# Reading an antibody interface with Yersinia LafD

The starting design is an antibody Fv that sits against a mostly helical surface of LafD, a flagellar protein from Yersinia. Every structure and outcome here is a computational prediction, with no laboratory assay behind it.

Target sequence: MTILATAEALSSELESVSQSKDWPRLLLVDERVAHLLVSIAKQKVSSDSVQSLKLLQQSHQRAIQRCQAYQQVLKADMEQMRNRQEGISAYAATAIRAYHDMAQEEGR

Starting design: VH: EVQLQQSGPELVKPGASVKISCKASGYTFLRYFMNWVKQSHGKSLEWIGNIYPLEDDISYNQKFKGKATLTVDKSSTTAYMELRSLTSEDSAVYYCTRSSRRRRTFDYWGQGTTLTVSS VL: DIVMTQSHKFMSTSVGDRVSITCKASQDILLFLAWYQQKPGQSPKLLIYSASNRHTGVPDRFTGSGSGTDFTFTISSVQAEDLAVYYCQQSLNFPLTFGGGTKLEIK

Backbone model:
């Protein structure tokens, strides 16, 4: 599968997974994005791949933003739940992990 | 806090080899590239290569293939660079520096190791 | 290899001035561009990554802009402690490559 085809597939998956809030799967897709960027670093980037990489960067940024927005909702809900002494679900915990892995891996 | 601690200065004779160490702490060692960068006196920075410890994935700048060998010890979170067949052109300050897979920018640097190759 | 060119090796400025340093890539590198500061006797320090994002703890006076092949690093109000050499670096392809550096001097 070419760089072009892989970048297009990952862009589509990032959009689909983040829109459906499938945060565990988003972590898996993000790992594939990181692996693609390492592969790209090792080879010459053709002009036809540049546009696909720009679209991939845009899709990745939107996925981060969707994850961050969900994290803010969870933060508010957790304060309400603490007042009522309710717990947080395992599903919500994976969204927090996804944000950390995607946005803060580089020391932010 | 992230720290990269390099071994001390080296004074060596031409034709010898040297092994410079970089002890990493304060982060998940396996999940970041460890890079090596050369800075000759009064000159710009040259990337030598890197290693991604989780996958043992090593990449070299072609200029340094055969000159430098990069390894890691995962249990001690220490990266090593061996330079062989030393000449006066290898005299420089050598840095280890961390990067991620996505950005490949150097967010934390060691203090540098000065290598002097005396004729 | 992607060649990074900083056309000015030296720039003179005064405290309080606005100064801009340019960097040109030999091919399109998208936003894969970083800026580093190196003060005398110190290791380089990351200031800007991905062309325009400040690294943690970097003061607001340091900004970056540009995309593709033409990039600019700006200090909005130079301070005495900004005396350093500034390097750009492309992060798209191996070998990772640096510009030749621009030394900022205070008059």
């Amino acid at each position: 599968m070419t760089i072009l085809a892989t970048a297009e597939a990952l862009s589509s998956e990032l959009e689909s997974v983040s829109q459906s809030k499938d945060w565990p799967r988003l972590l898996l897709v993000d790992e594939r994005v990181a692996h693609l960027l390492v592969s790209i670093a090792k080879q010459k980037v053709s002009s036809d791949s540049v546009q696909s990489l720009k679209l991939l960067q845009q899709s990745h940024q939107r996925a981060i933003q969707r994850c961050q927005a969900y994290q803010q909702v969870l933060k508010a809900d957790m304060e309400q739940m603490r007042n009522r002494q309710e717990g947080i679900s395992a599903y919500a915990a994976t969204a927090i992990r996804a944000y950390h892995d995607m946005a803060q891996e580089e020391g932010r | 806090e992230v720290q990269l601690q390099q071994s001390g200065p080296e004074l060596v004779k031409p034709g010898a080899s040297v092994k410079i160490s970089c002890k990493a702490s304060g982060y998940t060692f396996l999940r970041y590239f460890m890079n090596w960068v050369k800075q000759s006196h009064g000159k710009s920075l040259e990337w030598i290569g890197n290693i991604y410890p989780l996958e043992d994935d090593i990449s070299y700048n072609q200029k340094f293939k055969g000159k430098a060998t990069l390894t890691v010890d995962k249990s001690s979170t220490t990266a090593y660079m061996e330079l062989r067949s030393l000449t006066s052109e290898d005299s420089a300050v050598y840095y280890c520096t961390r990067s991620s897979r996505r950005r490949r920018t150097f967010d934390y640097w060691g203090q540098g190791t000065t290598l002097t190759v005396s004729s | 290899d992607i060649v990074m060119t900083q056309s000015h090796k030296f720039m003179s400025t005064s405290v309080g001035d606005r100064v801009s340093i340019t960097c040109k890539a030999s091919q399109d590198i998208l936003l894969f561009l970083a800026w580093y500061q190196q003060k005398p006797g110190q290791s380089p320090k990351l200031l800007i990554y991905s062309a325009s994002n400040r690294h943690t703890g970097v003061p607001d006076r340091f900004t970056g802009s540009g995309s593709g092949t033409d990039f600019t690093f700006t200090i909005s109000s130079v301070q005495a402690e900004d005396l350093a050499v500034y390097y750009c670096q492309q992060s798209l392809n191996f070998p990772l490559t640096f510009g030749g550096g621009t030394k900022l001097e205070i008059k």

Numbering runs sequentially along each chain, without an antibody numbering scheme. In CDR-H3, heavy-chain R101, R102 and R103 form salt bridges with target E31, D30 and E106 respectively, while heavy-chain R104 reaches target L37 and A41. Heavy-chain F33 rests on target V38, and heavy-chain D57 pairs with target K42.

Light-chain L30 lies against target V50, L53 and K54, with light-chain F32 on target Q57. Light-chain N93 and F94 hydrogen-bond to the target backbone between I40 and Q43. Each variant is compared with its parent, the best design up to that point.

## CDR-H3 and the light-chain contacts

What happens with heavy-chain R101→S + light-chain F32→L?

Result: Predicted affinity falls sharply, and the parent stays. In the parent, heavy-chain R101 pairs with target E31 and lies across A34 and V38, while light-chain F32 meets target Q57. Serine has neither arginine's charge nor its reach, and leucine lacks the flat ring. The variant cannot be placed reliably, and either mutation could be responsible.

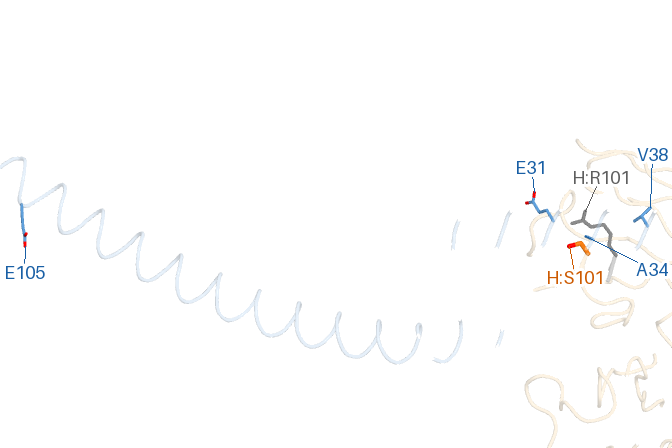
Heavy-chain R101→S beside target E31, A34, V38 and E105, with the old side chain gray, the new one orange and target residues blue. The close-ups each come from a single predicted structure, whose polar contacts are dashed; only those that persist from model to model count as bonds in the text.

How does heavy-chain R102→G + light-chain T56→P fare?

Result: Computed binding goes far down, so neither mutation is kept. Heavy-chain R102 bridges to target D30 and covers A34 and L37, whereas light-chain T56, in CDR-L2, only grazes target G107 and R108. Glycine removes a side chain and loosens the backbone, and proline restricts it. With no dependable model of the complex, their effects remain unresolved.

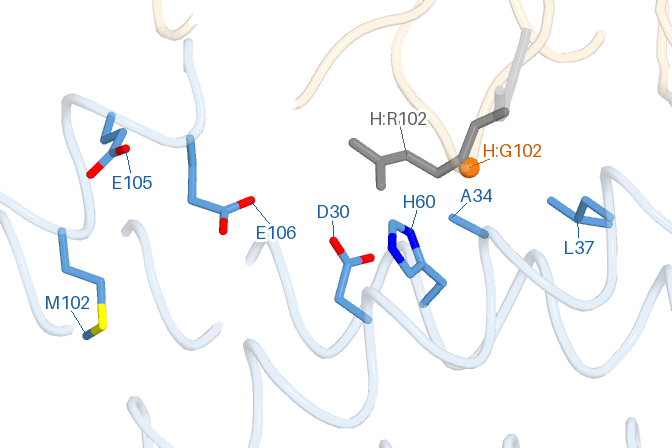
Heavy-chain R102→G near target D30, A34, L37 and H60.

What follows from heavy-chain R104→K, which keeps the positive charge?

Result: Predicted affinity is higher, and this variant becomes the parent. Lysine still touches target A41 but gives up arginine's hydrogen bond to the backbone of target L37. Nearby, heavy-chain R102 gains contact with target H60. The slimmer side chain may let the loop settle more comfortably.

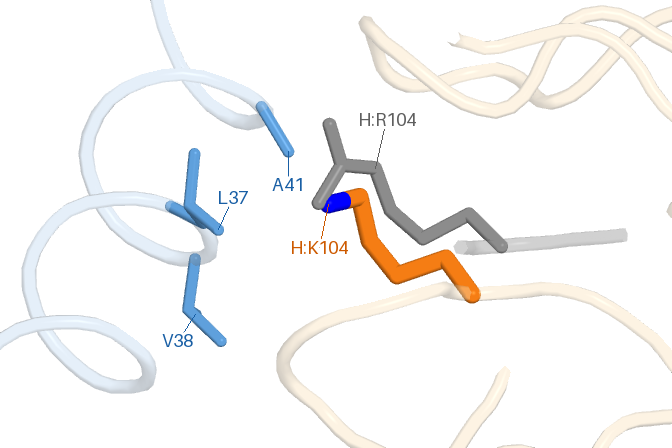
Heavy-chain R104→K with target L37, V38 and A41.

## CDR-L1, CDR-L3 and the edge of CDR-H1

What does light-chain L30→I, a swap between isomers, do?

Result: Computed binding goes up, and isoleucine is carried forward. Both side chains touch target V50, L53 and K54, but the neighbours change. Light-chain D28 gains a salt bridge with target K54, light-chain L31 meets target Q57, and light-chain L92 meets target V45. Branching closer to the backbone plausibly seats the loop better on this largely nonpolar patch.

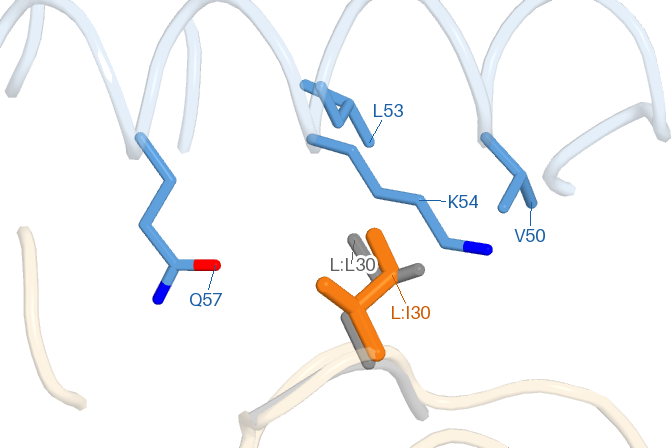
Light-chain L30→I among target V50, L53, K54 and Q57.

And light-chain F94→L, in CDR-L3?

Result: Predicted affinity is lower, so phenylalanine stays. Leucine retains the packing and backbone hydrogen bond with target A41 but loses target K42, whose long side chain probably suits a broad ring. Heavy-chain contacts with target G107 and R108 also disappear, and new packing on target D30 and Q57 apparently does not compensate.

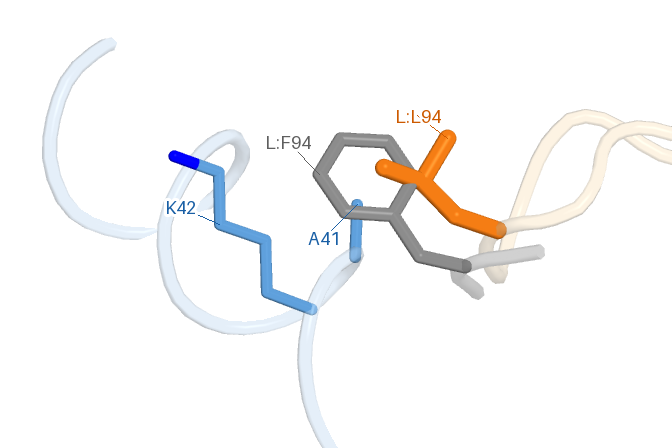
Light-chain F94→L beside target A41 and K42.

How does heavy-chain R31→A + light-chain Q27→Y compare?

Result: Predicted affinity is essentially unchanged, and the parent is retained. Alanine gives up a salt bridge with target E31 but also removes a positive charge close to target R108. Tyrosine turns a glancing contact with target V45 into real packing and hydrogen-bonds to the backbone of target S47. Gains and losses may cancel, or both positions may matter little.

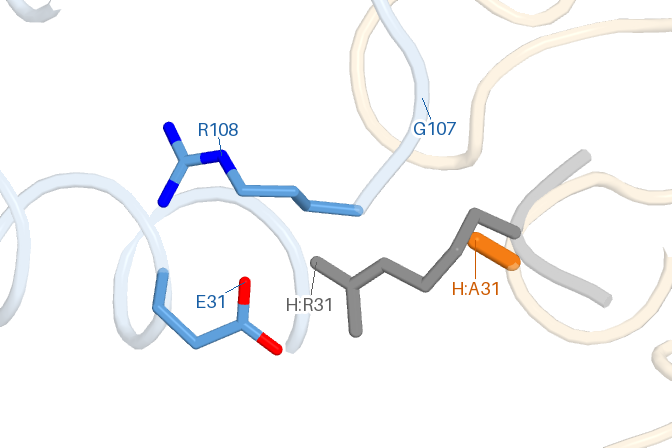
Heavy-chain R31→A near target E31, G107 and R108.

What about heavy-chain R31→K + light-chain N93→E?

Result: Computed binding goes down, and the pair is dropped. Lysine trades the salt bridge with target E31 for a hydrogen bond to the backbone of target R108, which heavy-chain R101 and R102 release. Glutamate touches target A41 and bonds to the V45 backbone, losing asparagine's bonds to target I40 and Q43. A charged glutamate cannot donate hydrogen bonds to backbone carbonyls as an amide can, which may contribute, though neither mutation is isolated.

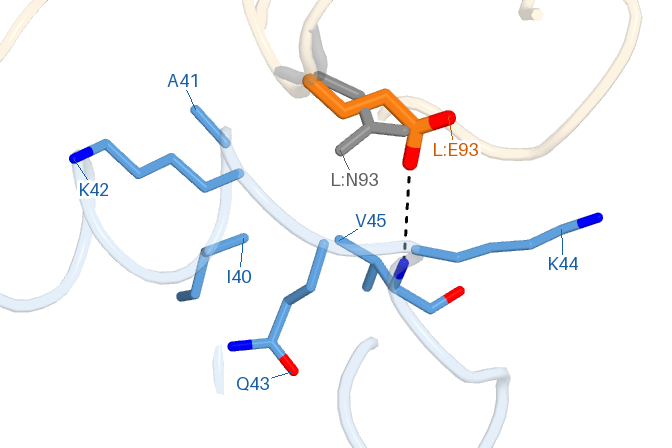
Light-chain N93→E along target I40, A41, K42, Q43, K44 and V45.

## CDR-H3 and its flanks

What comes of heavy-chain R102→T + T105→D, both in CDR-H3?

Result: Predicted affinity rises, and both mutations enter the parent. The arginine, by now stretched toward target L37, H60 and the C-terminal tail, loses its salt bridge with target E105. Threonine instead nestles against target V33, A34 and H60, and light-chain L31 and F32 gain contacts around target K54 and Q57. Heavy-chain position 105 has no lasting target contact before or after. A compact residue may fit the helices better, but the aspartate could also help by shaping the loop.

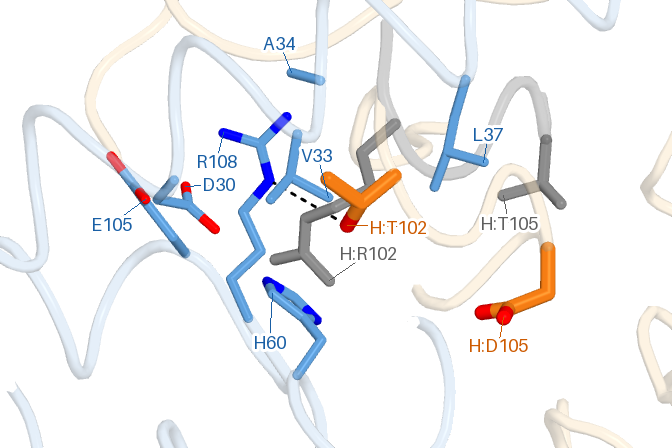
Heavy-chain R102→T + T105→D, with target D30, V33, A34, L37, H60, E105 and R108.

What is the effect of heavy-chain D107→T, at the base of the loop?

Result: Computed binding drops steeply, and the parent stands. The aspartate only brushes target E106, and the variant yields no trustworthy arrangement of the complex. Direct contacts do not explain so large a change.

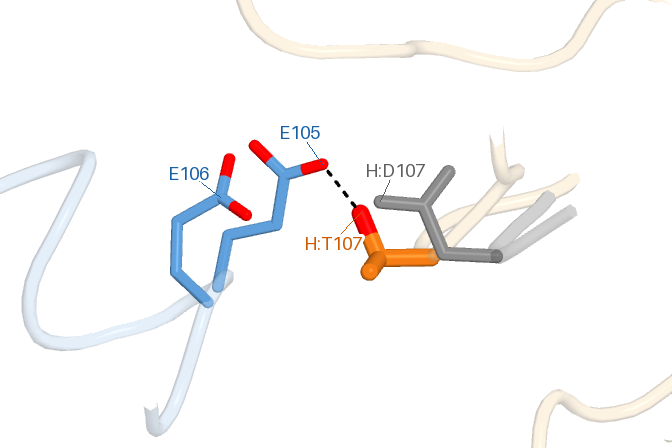
Heavy-chain D107→T near target E105 and E106.

How does heavy-chain Y32→T + R101→L turn out?

Result: Predicted affinity is much lower, and both mutations are discarded. In the parent, heavy-chain Y32 of CDR-H1 lies against target Q104 and E105 and bonds to their backbone, a long reach for threonine. Leucine could cover target A34 and V38 but cannot pair with E31. The variant's placement is uncertain. Both replacements of heavy-chain R101 accompany large predicted losses, suggesting it matters, although each comes with a second mutation.

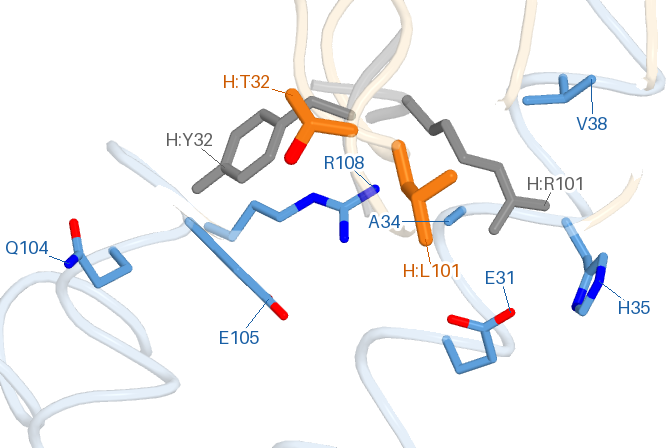
Heavy-chain Y32→T + R101→L laid onto the parent's pose, with target E31, A34, V38, Q104 and E105.

What happens when heavy-chain D107→T is joined by light-chain N93→Q?

Result: Computed binding goes up, making this pair the new parent. Threonine has no persistent target contact. Glutamine keeps the hydrogen bond to the backbone of target Q43 and lets go of I40. Since heavy-chain D107→T alone fares so poorly in the same parent, glutamine makes the difference in this background, though it is never tested by itself. The contacts do not explain the reversal.

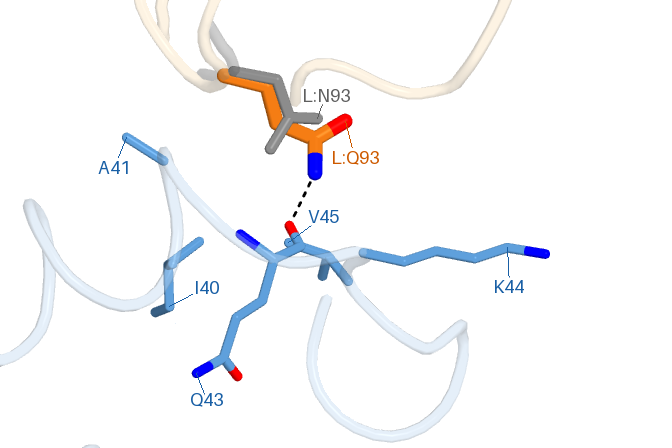
Light-chain N93→Q beside target I40, A41, Q43, K44 and V45.

## CDR-L1 and the surrounding contacts

What does heavy-chain F33→I + light-chain Y49→Q do?

Result: Predicted affinity falls a long way, and the parent is kept. Isoleucine loses the ring's contact with target V38. At the light-chain framework position, glutamine loses tyrosine's hydrogen bond to target Q61. Light-chain L92 regains target V45, but neither new side chain holds a steady contact. Both may be too short, and their shares of the loss are unknown.

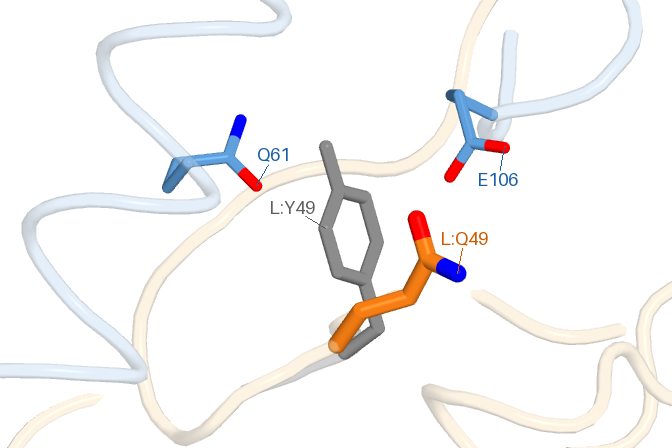
Light-chain Y49→Q with target Q61 and E106.

How does light-chain L31→Y, in CDR-L1, compare?

Result: Computed binding is far weaker, so leucine remains. It lies against target K54 and Q58, with a backbone hydrogen bond to Q57, whereas tyrosine only packs against Q57. Light-chain F32 also loses target Q57, and light-chain Y49 loses target Q61. The larger ring seems to dislodge its neighbours from this helix, despite new contacts elsewhere.

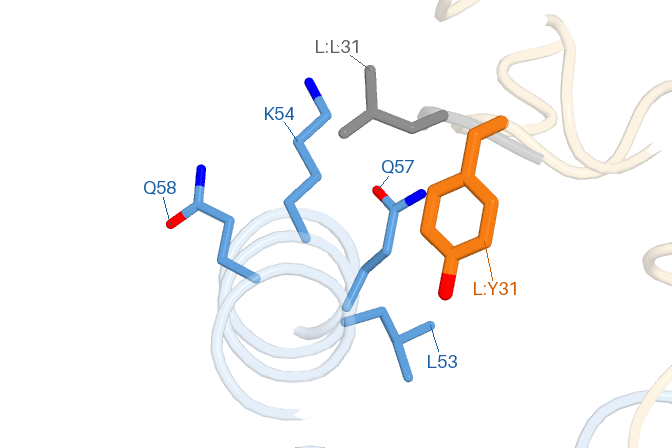
Light-chain L31→Y against target L53, K54, Q57 and Q58.

What follows from heavy-chain R103→H + light-chain F32→L?

Result: Predicted affinity is much lower, and neither mutation is adopted. Histidine, shorter and mostly neutral, touches target R108 in place of the salt bridge with E106. Leucine loses target L37 and scarcely reaches Q57. A new salt bridge between heavy-chain D105 and target R108 apparently falls short of compensating. Light-chain F32→L now figures in two large predicted losses, but never alone.

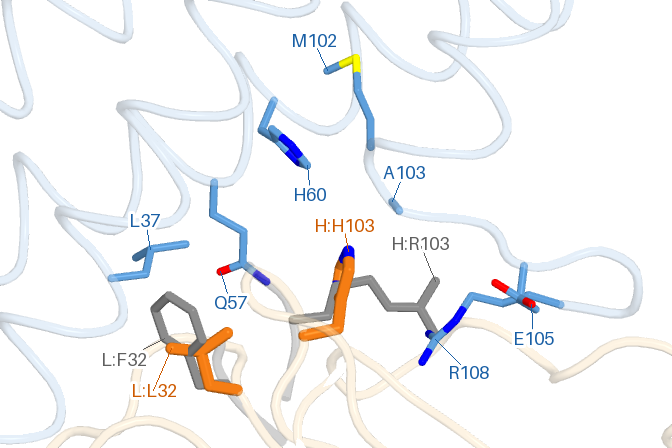
Heavy-chain R103→H + light-chain F32→L, with target L37, Q57, H60 and R108.

What if heavy-chain T102→R + light-chain I30→L restores two starting residues?

Result: Computed binding goes down sharply, leaving the parent in place. Arginine forms a salt bridge with target D30 but abandons V33 and H60. Leucine keeps target V50 and L53, while both it and light-chain L31 lose target K54. This agrees with the earlier variants at these positions and suggests that an added salt bridge need not make up for lost packing.

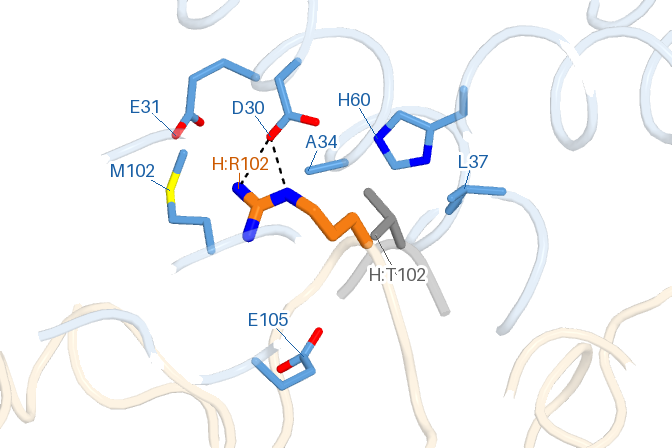
Heavy-chain T102→R near target D30, E31, A34, L37 and H60.

What does the larger side chain of light-chain I30→F bring?

Result: Predicted affinity falls steeply, and isoleucine is retained. Phenylalanine touches the same target V50, L53 and K54, yet light-chain L31 loses target K54 while gaining Q57, and heavy-chain T102 loses target V33. As leucine, isoleucine and phenylalanine can all reach this patch, the likely difference is how each positions the rest of the binder.

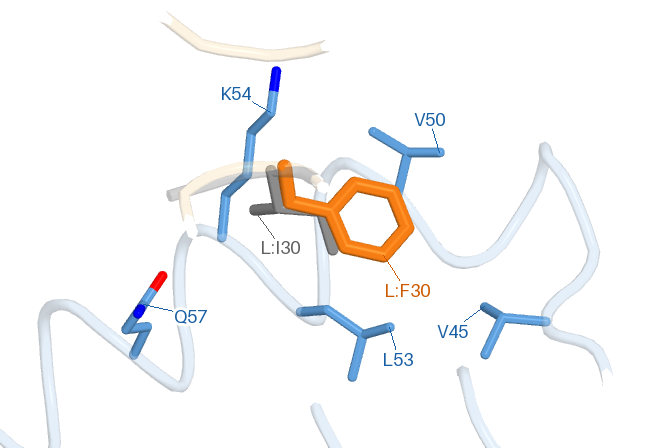
Light-chain I30→F among target V45, V50, L53, K54 and Q57.

## The assembled interface

The best design carries heavy-chain R102→T + R104→K + T105→D + D107→T and light-chain L30→I + N93→Q. Its predicted affinity is far higher than that of the starting design, and its interface is modelled with confidence.

Final design: VH: EVQLQQSGPELVKPGASVKISCKASGYTFLRYFMNWVKQSHGKSLEWIGNIYPLEDDISYNQKFKGKATLTVDKSSTTAYMELRSLTSEDSAVYYCTRSSRTRKDFTYWGQGTTLTVSS VL: DIVMTQSHKFMSTSVGDRVSITCKASQDIILFLAWYQQKPGQSPKLLIYSASNRHTGVPDRFTGSGSGTDFTFTISSVQAEDLAVYYCQQSLQFPLTFGGGTKLEIK

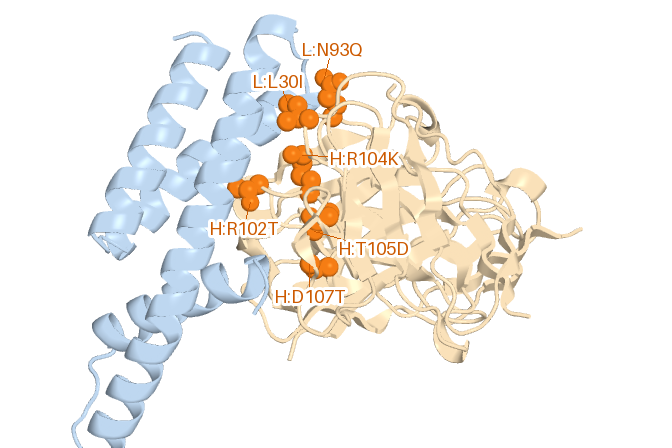
The whole final complex, with the target pale blue, the binder pale orange and side chains that differ from the start as orange spheres.

## What LafD wants from a binder

Along the target helix from D30 to K42, the predictions favor a mix of charge and compact packing. Heavy-chain R101 pairs with target E31, heavy-chain T102 fits against target V33, A34 and H60, and heavy-chain K104 is preferred to arginine beside target A41. Heavy-chain F33 on target V38 and heavy-chain R103 on target E106 look worth keeping. Apart from K104, these preferences rest on paired mutations. The salt bridge from heavy-chain D57 to target K42 persists but is untested.

Along target V50 to Q61, the predictions favor medium-sized aliphatic residues, light-chain I30 and L31, backed less directly by the rings of light-chain F32 and Y49. Around target A41 to Q43, they favor a ring at light-chain 94 and a neutral amide at light-chain 93.

The changes to avoid, on these predictions, are aromatic bulk at light-chain 30 or 31, shrinking the rings that touch the target, removing the charge at heavy-chain 101 or 103, and introducing heavy-chain T107 without light-chain Q93.